Target, DNA-directed RNA polymerase subunit H from Candidatus Micrarchaeota (possibly a single domain of it): MTPADFHTSHFLVPKHEILAKSKHEEILTSLGVDAQKLPKIKLQDPQVKFLGAKDGDIVKITRKDPTKENIYYRLVVK

Starting binder, a nanobody (VHH): QVQLVESGGGSVQAGGSLRLSCAASGRTSSIAVYAWFRQAPGKERENVAVIRWEDGVTYYAESVKGRFTISRDNAKNTVYLQMNSLKPEDTAVYYCAAIGKDSDGSYSYNGEAYWGQGTQVTVSS

Predicted structure:
Amino acid sequence: MTPADFHTSHFLVPKHEILAKSKHEEILTSLGVDAQKLPKIKLQDPQVKFLGAKDGDIVKITRKDPTKENIYYRLVVK
Amino acid sequence: QVQLVESGGGSVQAGGSLRLSCAASGRTSSIAVYAWFRQAPGKERENVAVIRWEDGVTYYAESVKGRFTISRDNAKNTVYLQMNSLKPEDTAVYYCAAIGKDSDGSYSYNGEAYWGQGTQVTVSS
Repeated sequence: MTPADFHTSHFLVPKHEILAKSKHEEILTSLGVDAQKLPKIKLQDPQVKFLGAKDGDIVKITRKDPTKENIYYRLVVK
Repeated sequence: QVQLVESGGGSVQAGGSLRLSCAASGRTSSIAVYAWFRQAPGKERENVAVIRWEDGVTYYAESVKGRFTISRDNAKNTVYLQMNSLKPEDTAVYYCAAIGKDSDGSYSYNGEAYWGQGTQVTVSS
């Protein structure tokens, strides 16, 4: 099995990325919001659960459509 | 590069136990998460268990919760899957997987992912 196999199985699913804690302040400042004002994603959500996410993590979600790449941030909550 | 080698697979009767091992070698210091996946013939691969390397936080698929335990040995760079109360539906090829961190410490399945070759587990009734 290879990274290409994994990438193919997730072709239609937006990329979910667990951000390093060192990036939290930068991202929150650039968005002009507190972490608590971010949209939420539950810890048990399959899209973050299998990445080993925990309460307080910030998830970067990248959705590609034919014309552009859209980026969303969500706070992982219990 | 990271290499993952699974071992411990085999045949067992329902109700029995097996312990799988996944030995990691190479640039293992950059690994954020280890996981076990399984794939039965004709079915999609499914995640079974996840362990976050830094702090040992674990997650399990509902189908195995309470029966399987993922664990680690930091000194050996080895991840284990203890499988108890095995059922015929646990029959599958089991794969060890690892997700590497990016240079800034972030990670995702779409980034640097590593896979072992798999080990067969067969549970007969």

Residues are numbered sequentially along each chain, not by an antibody scheme. Nothing here has been assayed: the structures and every effect on binding are model predictions.

The site spans several parts of the target. The binder's CDR3 lies along the target strand from Lys15 to Leu19 and reaches the helical residues Phe50 and Leu51. CDR2 meets Phe50, the loop from Gly52 to Lys54, and Asp57, while framework residues touch Met1 and Phe6 near the target's N-terminus. Each variant carries one mutation and is compared with the working design, which at first is the starting binder.

## Variant 1: Ser108 to Lys

With Ser108 changed to Lys, the binder appears in the model to bind much less tightly. Ser108, in CDR3, rests against the target's Lys15 and Glu17, whereas the variant cannot be placed reliably on the target. Lysine could in principle pair with Glu17, but its length, and perhaps its charge so near Lys15, may be hard to accommodate.

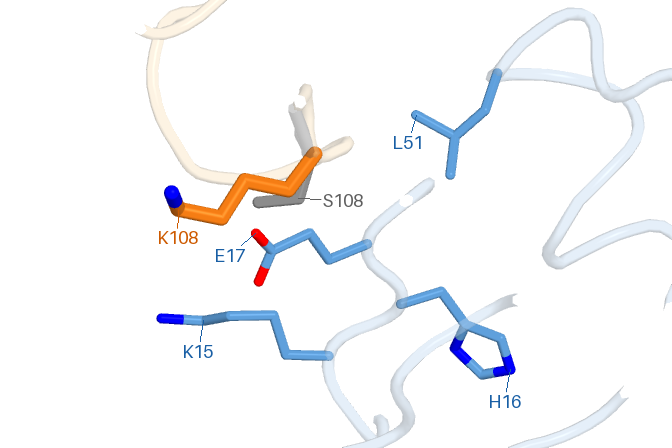
Ser108 to Lys near Lys15, His16, Glu17 and Leu51, with the old side chain in gray, the new one in orange and target residues in blue. In every panel, a dashed line is a polar contact in that particular model; only those that persist from model to model count as bonds in the text.

## Variant 2: Tyr107 to Leu

With Leu installed in place of Tyr107, the binder is expected to prove far inferior. This CDR3 tyrosine pairs its backbone with the target's Ile18, lays its ring against Ile18 and Leu51, and hydrogen-bonds to the Leu51 backbone. No dependable complex emerges with leucine, which is hydrophobic but lacks the flat ring and hydroxyl that probably anchor the loop.

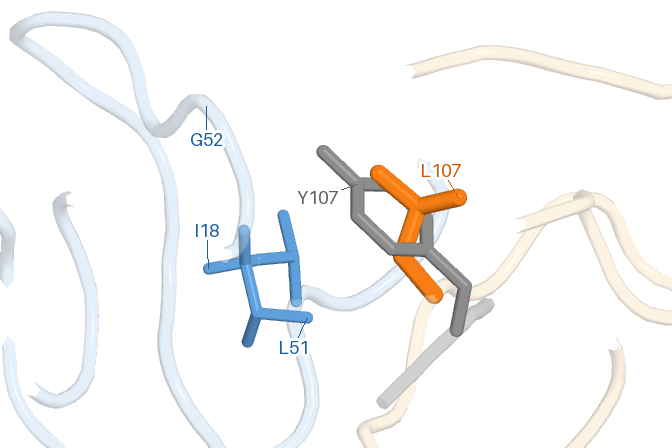
Tyr107 to Leu, shown with the target's Ile18, Leu51 and Gly52.

## Variant 3: Ser108 to Gly

Ser108 to Gly likely leaves complex formation unaffected, according to the model. The serine's contacts with the target's Lys15 and Glu17 give way to faint ones with His16, Glu17 and Leu51, and binder Ser106 slips off Glu17. Since removing the side chain is tolerated and lysine is not, small size may matter more here than the hydroxyl. Ser108 stays.

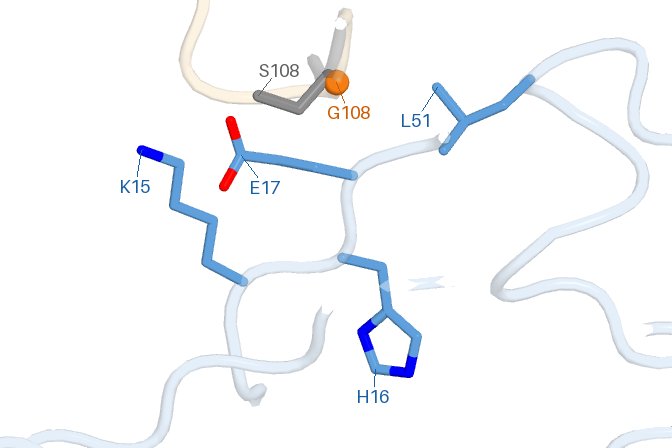
Ser108 to Gly, beside the target's Lys15, His16, Glu17 and Leu51.

## Variant 4: Tyr109 to Met

The Tyr109 to Met variant's predicted binding parallels that of the working design. Methionine takes over this CDR3 tyrosine's contacts with the target's Phe50 and Leu51, and framework Arg45 picks up target Phe6. A flexible nonpolar chain seems to cover this patch about as well as an aromatic ring does. The mutation is not kept.

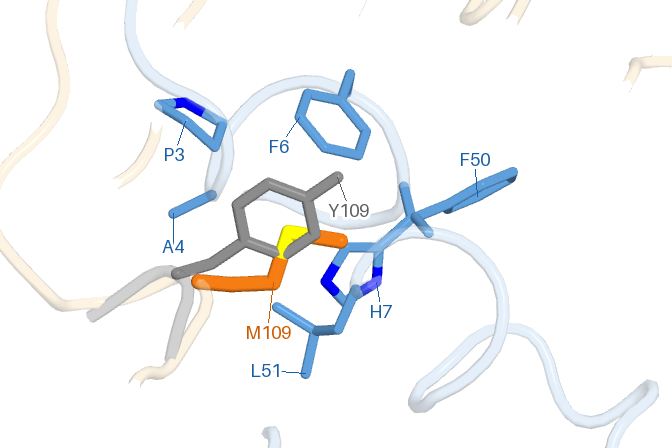
Tyr109 to Met, among target residues including Phe6, His7, Phe50 and Leu51.

## Variant 5: Asp104 to Pro

Model output for Asp104 to Pro: severely impaired binding. Asp104, in CDR3, leans on the target's Lys23, and the proline variant finds no well-defined binding position. Proline removes a negative charge near that lysine and restricts the backbone, which may distort the loop just before it meets the target strand.

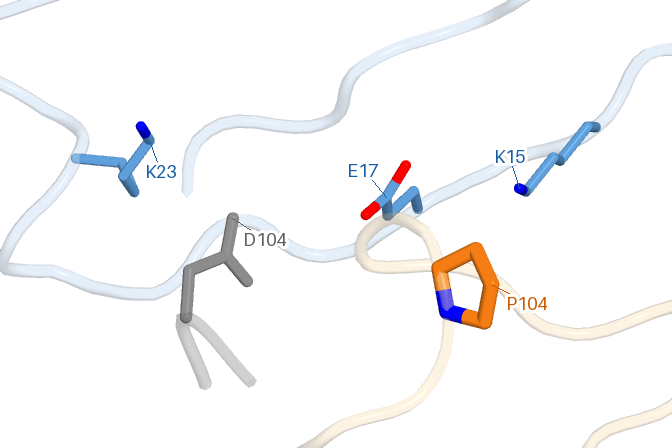
Asp104 to Pro, with the variant overlaid on the earlier design's pose near target Lys15, Glu17 and Lys23.

## Variant 6: Tyr107 to Thr

If Tyr107 is replaced by Thr, binding is predicted to weaken sharply. The model again fails to settle on a complex. Threonine has a hydroxyl, but is probably too short to reach the backbone of target Leu51 or to cover Ile18 and Leu51. Taken with the leucine result, this suggests that the position needs tyrosine's combination of reach, ring surface and polar tip.

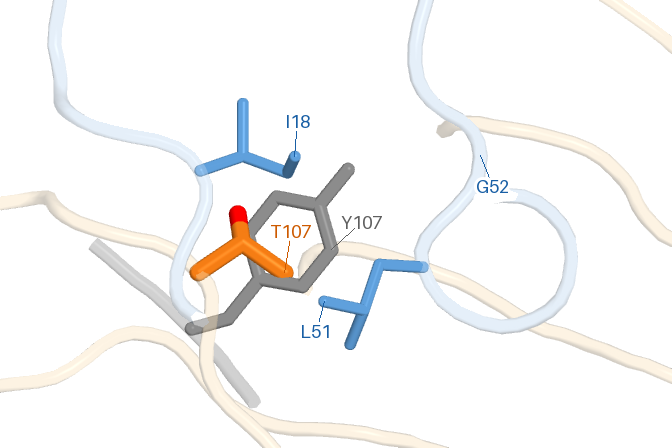
Tyr107 to Thr, with Ile18, Leu51 and Gly52 of the target.

## Variant 7: Ser106 to Glu

With Ser106 changed to Glu, the modelled binder appears to hold the target far less tightly. This CDR3 serine nestles against the target's Glu17 and Leu19 and hydrogen-bonds to the Ala20 backbone. The variant has no trustworthy docked arrangement. Glutamate may be too long to reproduce that close bond, and it would also bring a like charge toward Glu17.

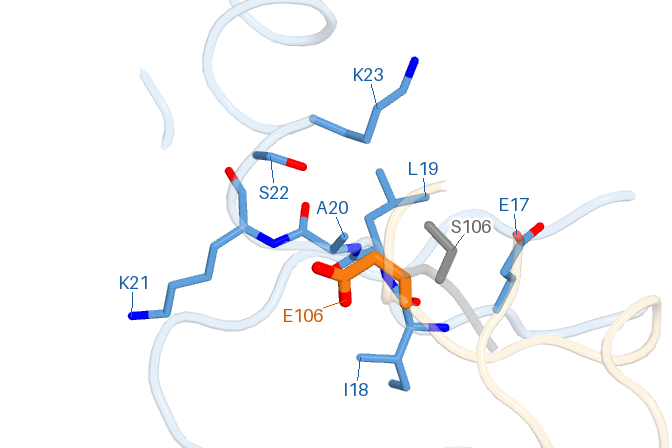
Ser106 to Glu, superimposed on the earlier design's pose along target residues Glu17 to Lys23.

## Variant 8: Val57 to Thr

With Thr installed in place of Val57, the binder is predicted to prove superior. Val57, in CDR2, has no lasting contact with the target, and threonine only grazes target Lys54. Farther away, binder Ala113 gains contact with target Pro3. A polar group of similar shape may suit this edge of the interface, though such light contacts do not really explain the gain. Thr57 enters the working design.

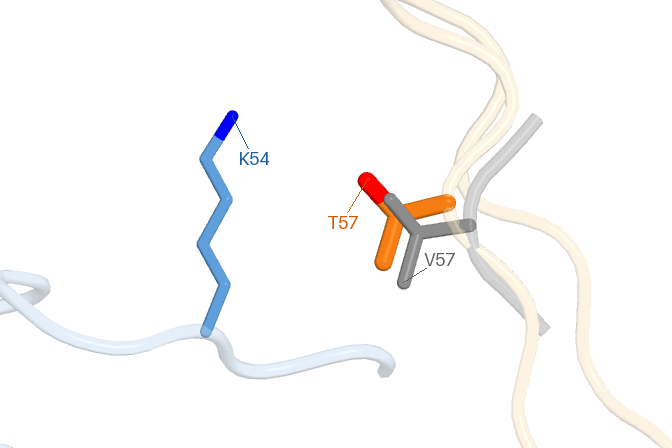
Val57 to Thr, next to the target's Lys54.

## Variant 9: Ser108 to Thr

Ser108 to Thr likely disfavors complex formation in the model. Threonine keeps the contacts with the target's Lys15 and Glu17 and even adds a hydrogen bond to the His16 backbone, so the contacts alone do not account for the decline. Its extra methyl group may crowd or strain the loop, consistent with glycine being tolerated and lysine faring much worse.

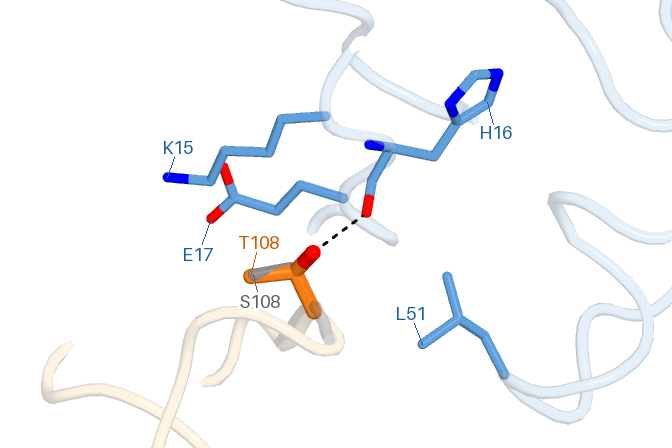
Ser108 to Thr, alongside target Lys15, His16, Glu17 and Leu51.

## Variant 10: Asp55 to Asn

The Asp55 to Asn variant's computed binding is on a par with the working design's. In CDR2, the salt bridge to target Lys54 dwindles to a glancing touch. Binder Tyr109 also loses target His7, and binder Ala113 loses target Pro3. The salt bridge seems dispensable, perhaps because water competes well for charges at the rim of an interface. Asp55 is retained.

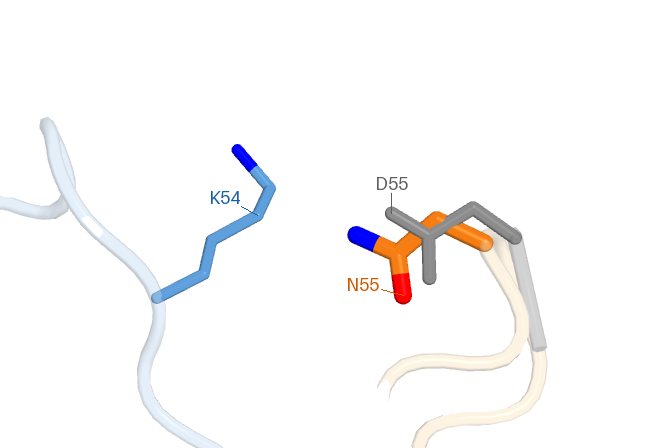
Asp55 to Asn, shown with Lys54 of the target.

## Variant 11: Ser106 to Gln

Model output for Ser106 to Gln: greatly impaired binding. The serine's fit against the target's Glu17, Leu19 and Ala20 gives way to an uncertain placement of the whole binder. Glutamine is about the size of glutamate but neutral, so repulsion from Glu17 cannot be the whole story at this position. Length is the likelier problem.

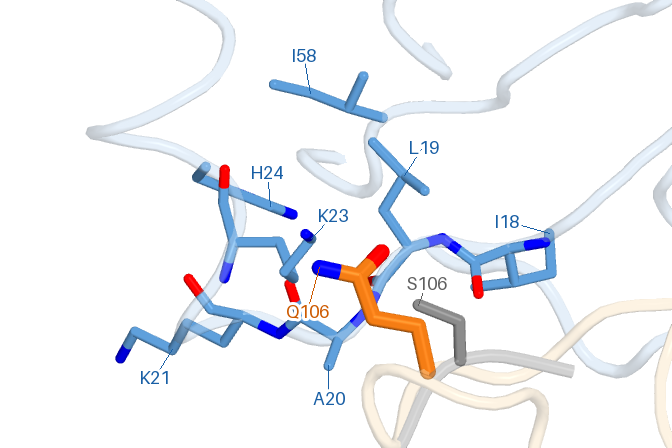
Ser106 to Gln, laid over the earlier design's pose near target residues including Ile18, Leu19, Ala20 and Lys23.

## Variant 12: Gly111 to Met

If Gly111 is replaced by Met, binding is expected to weaken. The CDR3 glycine only brushes target Pro3, while methionine reaches target Glu17. A nonpolar chain is a poor partner for a carboxylate, and the loop may also depend on glycine's backbone freedom. The mutation is dropped.

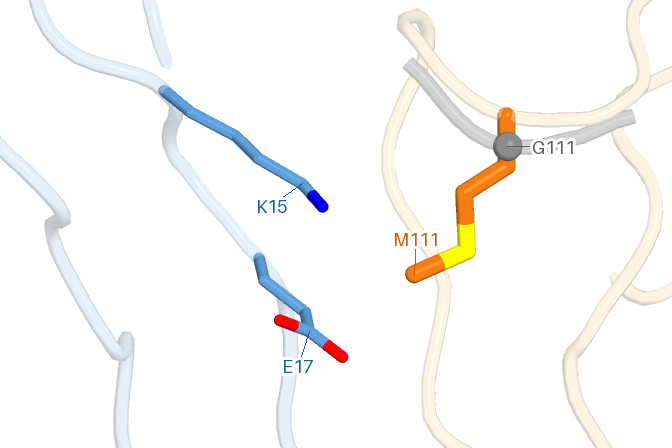
Gly111 to Met, near the target's Lys15 and Glu17.

## Variant 13: Ser106 to Arg

With Ser106 changed to Arg, the binder appears by prediction to bind far less tightly. No convincing bound structure is found, even though arginine could complement target Glu17. Negative, neutral and positive replacements all fare alike, which points to bulk and to the loss of serine's short hydrogen bond to the target's Ala20 backbone.

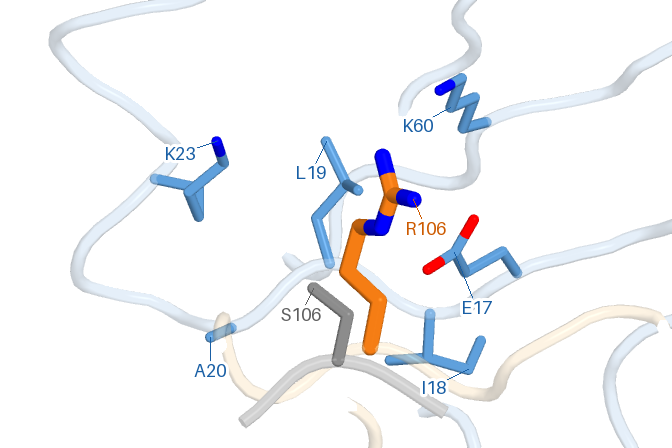
Ser106 to Arg, overlaid on the earlier design's pose with target Glu17 to Ala20, Lys23 and Lys60.

## Variant 14: Asp104 to Lys

With Lys installed in place of Asp104, the binder is expected to prove inferior. Steady contact with target Lys23 fades to marginal contact with Ala20, Ser22 and Lys23. Binder Ala97, Ile99 and Tyr109 lose target Phe6, while Arg45 gains Phe6 and Trp115 gains target Pro3. Both replacements at 104 remove an acid near Lys23, which plausibly hurts. Lysine adds a like charge, yet proline's backbone restriction seems the costlier change.

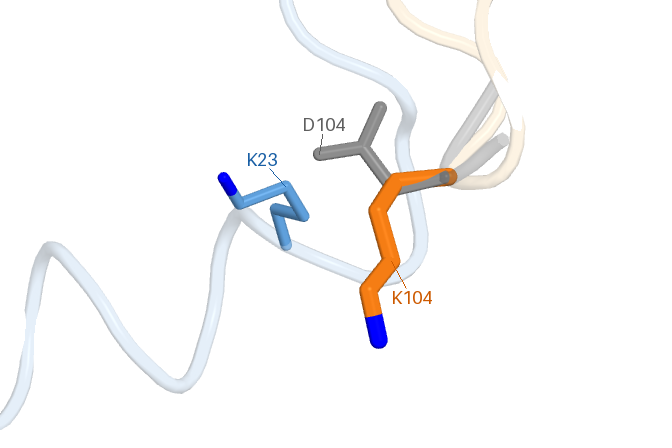
Asp104 to Lys, beside target Lys23.

## Variant 15: Ser106 to His

Ser106 to His is predicted to strongly disfavor complex formation. As with the other replacements here, the model cannot seat the binder with any certainty. Histidine can form hydrogen bonds and is more compact than arginine, but its ring is presumably still too large for the spot serine occupies by the target's Glu17, Leu19 and Ala20.

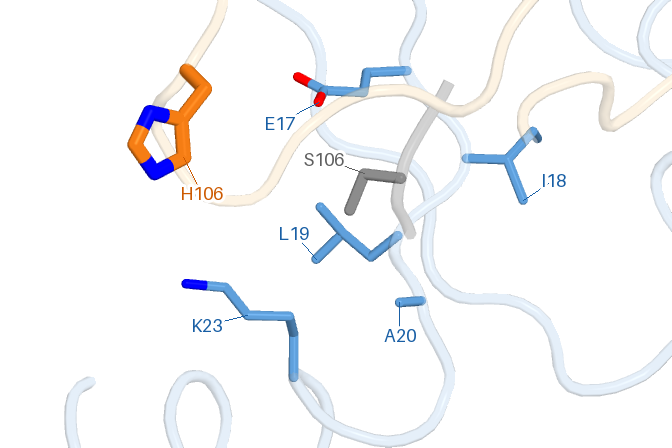
Ser106 to His, placed on the earlier design's pose beside target Glu17 to Ala20 and Lys23.

## Variant 16: Ala113 to Ile

The Ala113 to Ile variant's predicted binding matches the working design's. Alanine, late in CDR3, touches target Pro3, whereas isoleucine finds no consistent partner. Binder Arg45 and Trp115 lose target Met1, and Ala97 loses target Phe6. These contacts come and go at little apparent cost, suggesting that the target's N-terminal segment is loosely held. Ala113 remains.

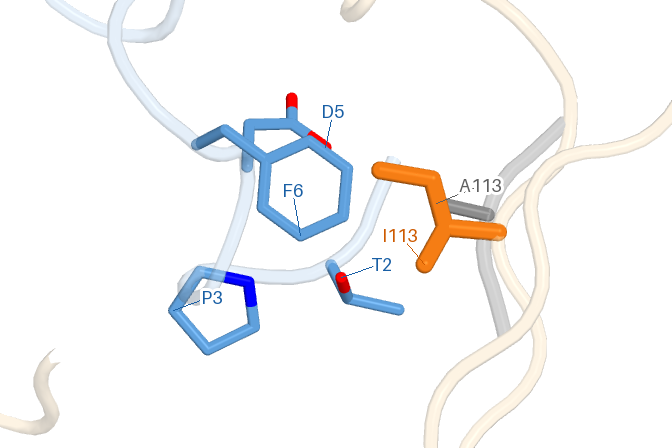
Ala113 to Ile, with the target's Thr2, Pro3, Asp5 and Phe6.

## Variant 17: Tyr109 to Asn

Model output for Tyr109 to Asn: improved binding. In the working design, the tyrosine lies against the target's Phe6, His7, Phe50 and Leu51. Asparagine keeps Leu51, meets Lys15 and His16, and hydrogen-bonds through its side chain to the backbones of Pro14 and His16. Its own backbone also pairs with His16. Elsewhere, binder Arg45, Ala113 and Trp115 lose target Met1, Pro3 and Phe6, respectively.

Methionine preserved nonpolar contact here with no gain, so the benefit probably comes from a short amide satisfying backbone groups along the target strand. Asn109 joins Thr57 in the working design.

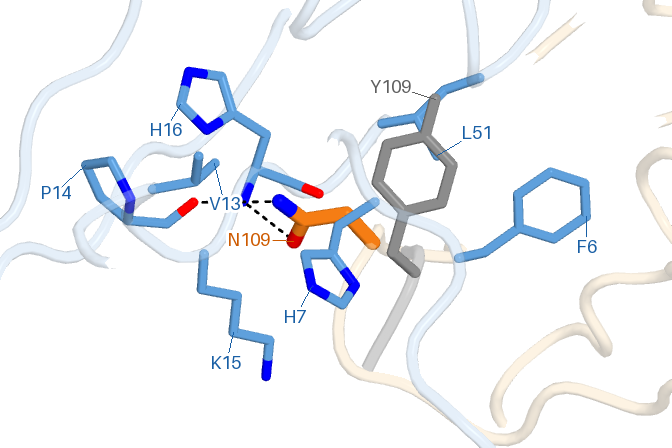
Tyr109 to Asn, among target residues including Phe6, His7, Pro14, Lys15, His16 and Leu51.

## Variant 18: Glu112 to Tyr

If Glu112 is replaced by Tyr, binding is predicted to weaken. This CDR3 glutamate has no persistent target contact. Tyrosine forms a hydrogen bond to the backbone of target Phe50, but the binder shifts on the target and its Arg52 no longer rests against target Lys54. The new bond may come at the price of a poorer overall fit, and Glu112 is kept.

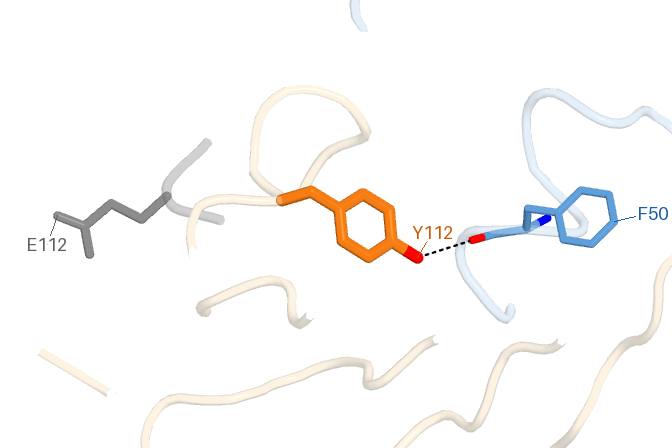
Glu112 to Tyr near target Phe50, with the old binder superimposed on the new pose.

## Variant 19: Val50 to Gly

With Val50 changed to Gly, the binder appears in the model to bind more tightly. The CDR2 valine touches target Phe50, and glycine gives up that contact. Binder Tyr59 now lies against Phe50 and hydrogen-bonds to its backbone, leaving target Leu43 and the Ala53 backbone. Binder Arg45 gains a salt bridge to target Asp5, while Arg52 loses its close contact with target Lys54. Removing the valine may make room for Phe50 and Tyr59 to settle together. Gly50 is carried forward.

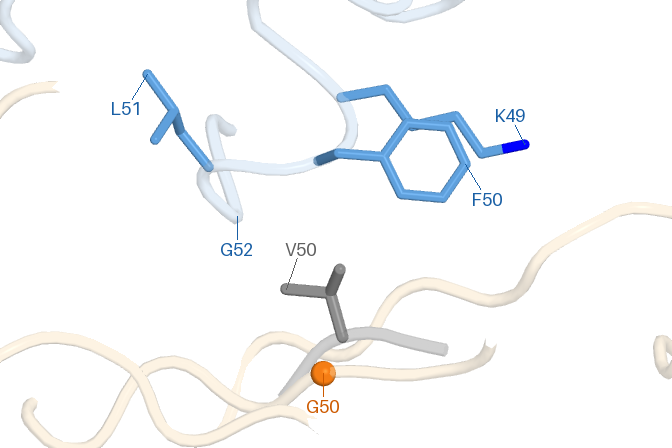
Val50 to Gly, shown with the target's Lys49, Phe50, Leu51 and Gly52.

## The resulting design

The best design overall combines Val50 to Gly, Val57 to Thr and Tyr109 to Asn. It is predicted to bind far better than the starting binder, and its interface is modelled with confidence.

Final sequence: QVQLVESGGGSVQAGGSLRLSCAASGRTSSIAVYAWFRQAPGKERENVAGIRWEDGTTYYAESVKGRFTISRDNAKNTVYLQMNSLKPEDTAVYYCAAIGKDSDGSYSNNGEAYWGQGTQVTVSS

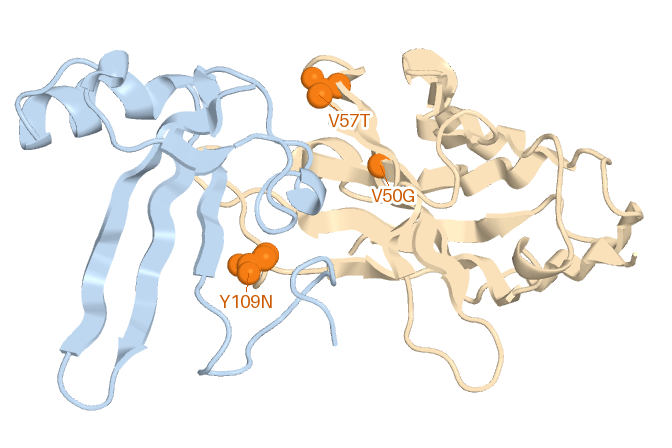
The whole final complex, with the target in pale blue, the binder in pale orange and the side chains that differ from the start as orange spheres.

## What this target wants

The predictions favor a CDR3 that follows the target's Pro14 to Ala20 stretch closely and hydrogen-bonds to its backbone. They favor serine at binder position 106, tyrosine at 107 to span target Ile18 and Leu51, and serine or glycine at 108. At 109, asparagine's short amide is preferred to tyrosine or methionine. Aspartate at 104, near target Lys23, and glycine at 111 both do better than the replacements tried.

In CDR2, the predictions favor glycine at 50, with Tyr59 against target Phe50, and threonine at 57. In the final model, binder Ala35, Phe37, Ala97 and Ile99 gather around target Phe6, and binder Arg45, Arg52, Glu54 and Glu62 form salt bridges with target Asp5, Asp57, Lys54 and Lys49, respectively. These residues were not varied, so their individual worth is unknown. Positions 55 and 113 tolerate the changes tested.

The predictions argue against larger side chains at 106 or 108, leucine or threonine at 107, proline or lysine at 104, methionine at 111 and tyrosine at 112. An added contact is not enough on its own: this target appears to favor compact residues that let the binder sit close to its exposed backbone, around an anchoring tyrosine at 107.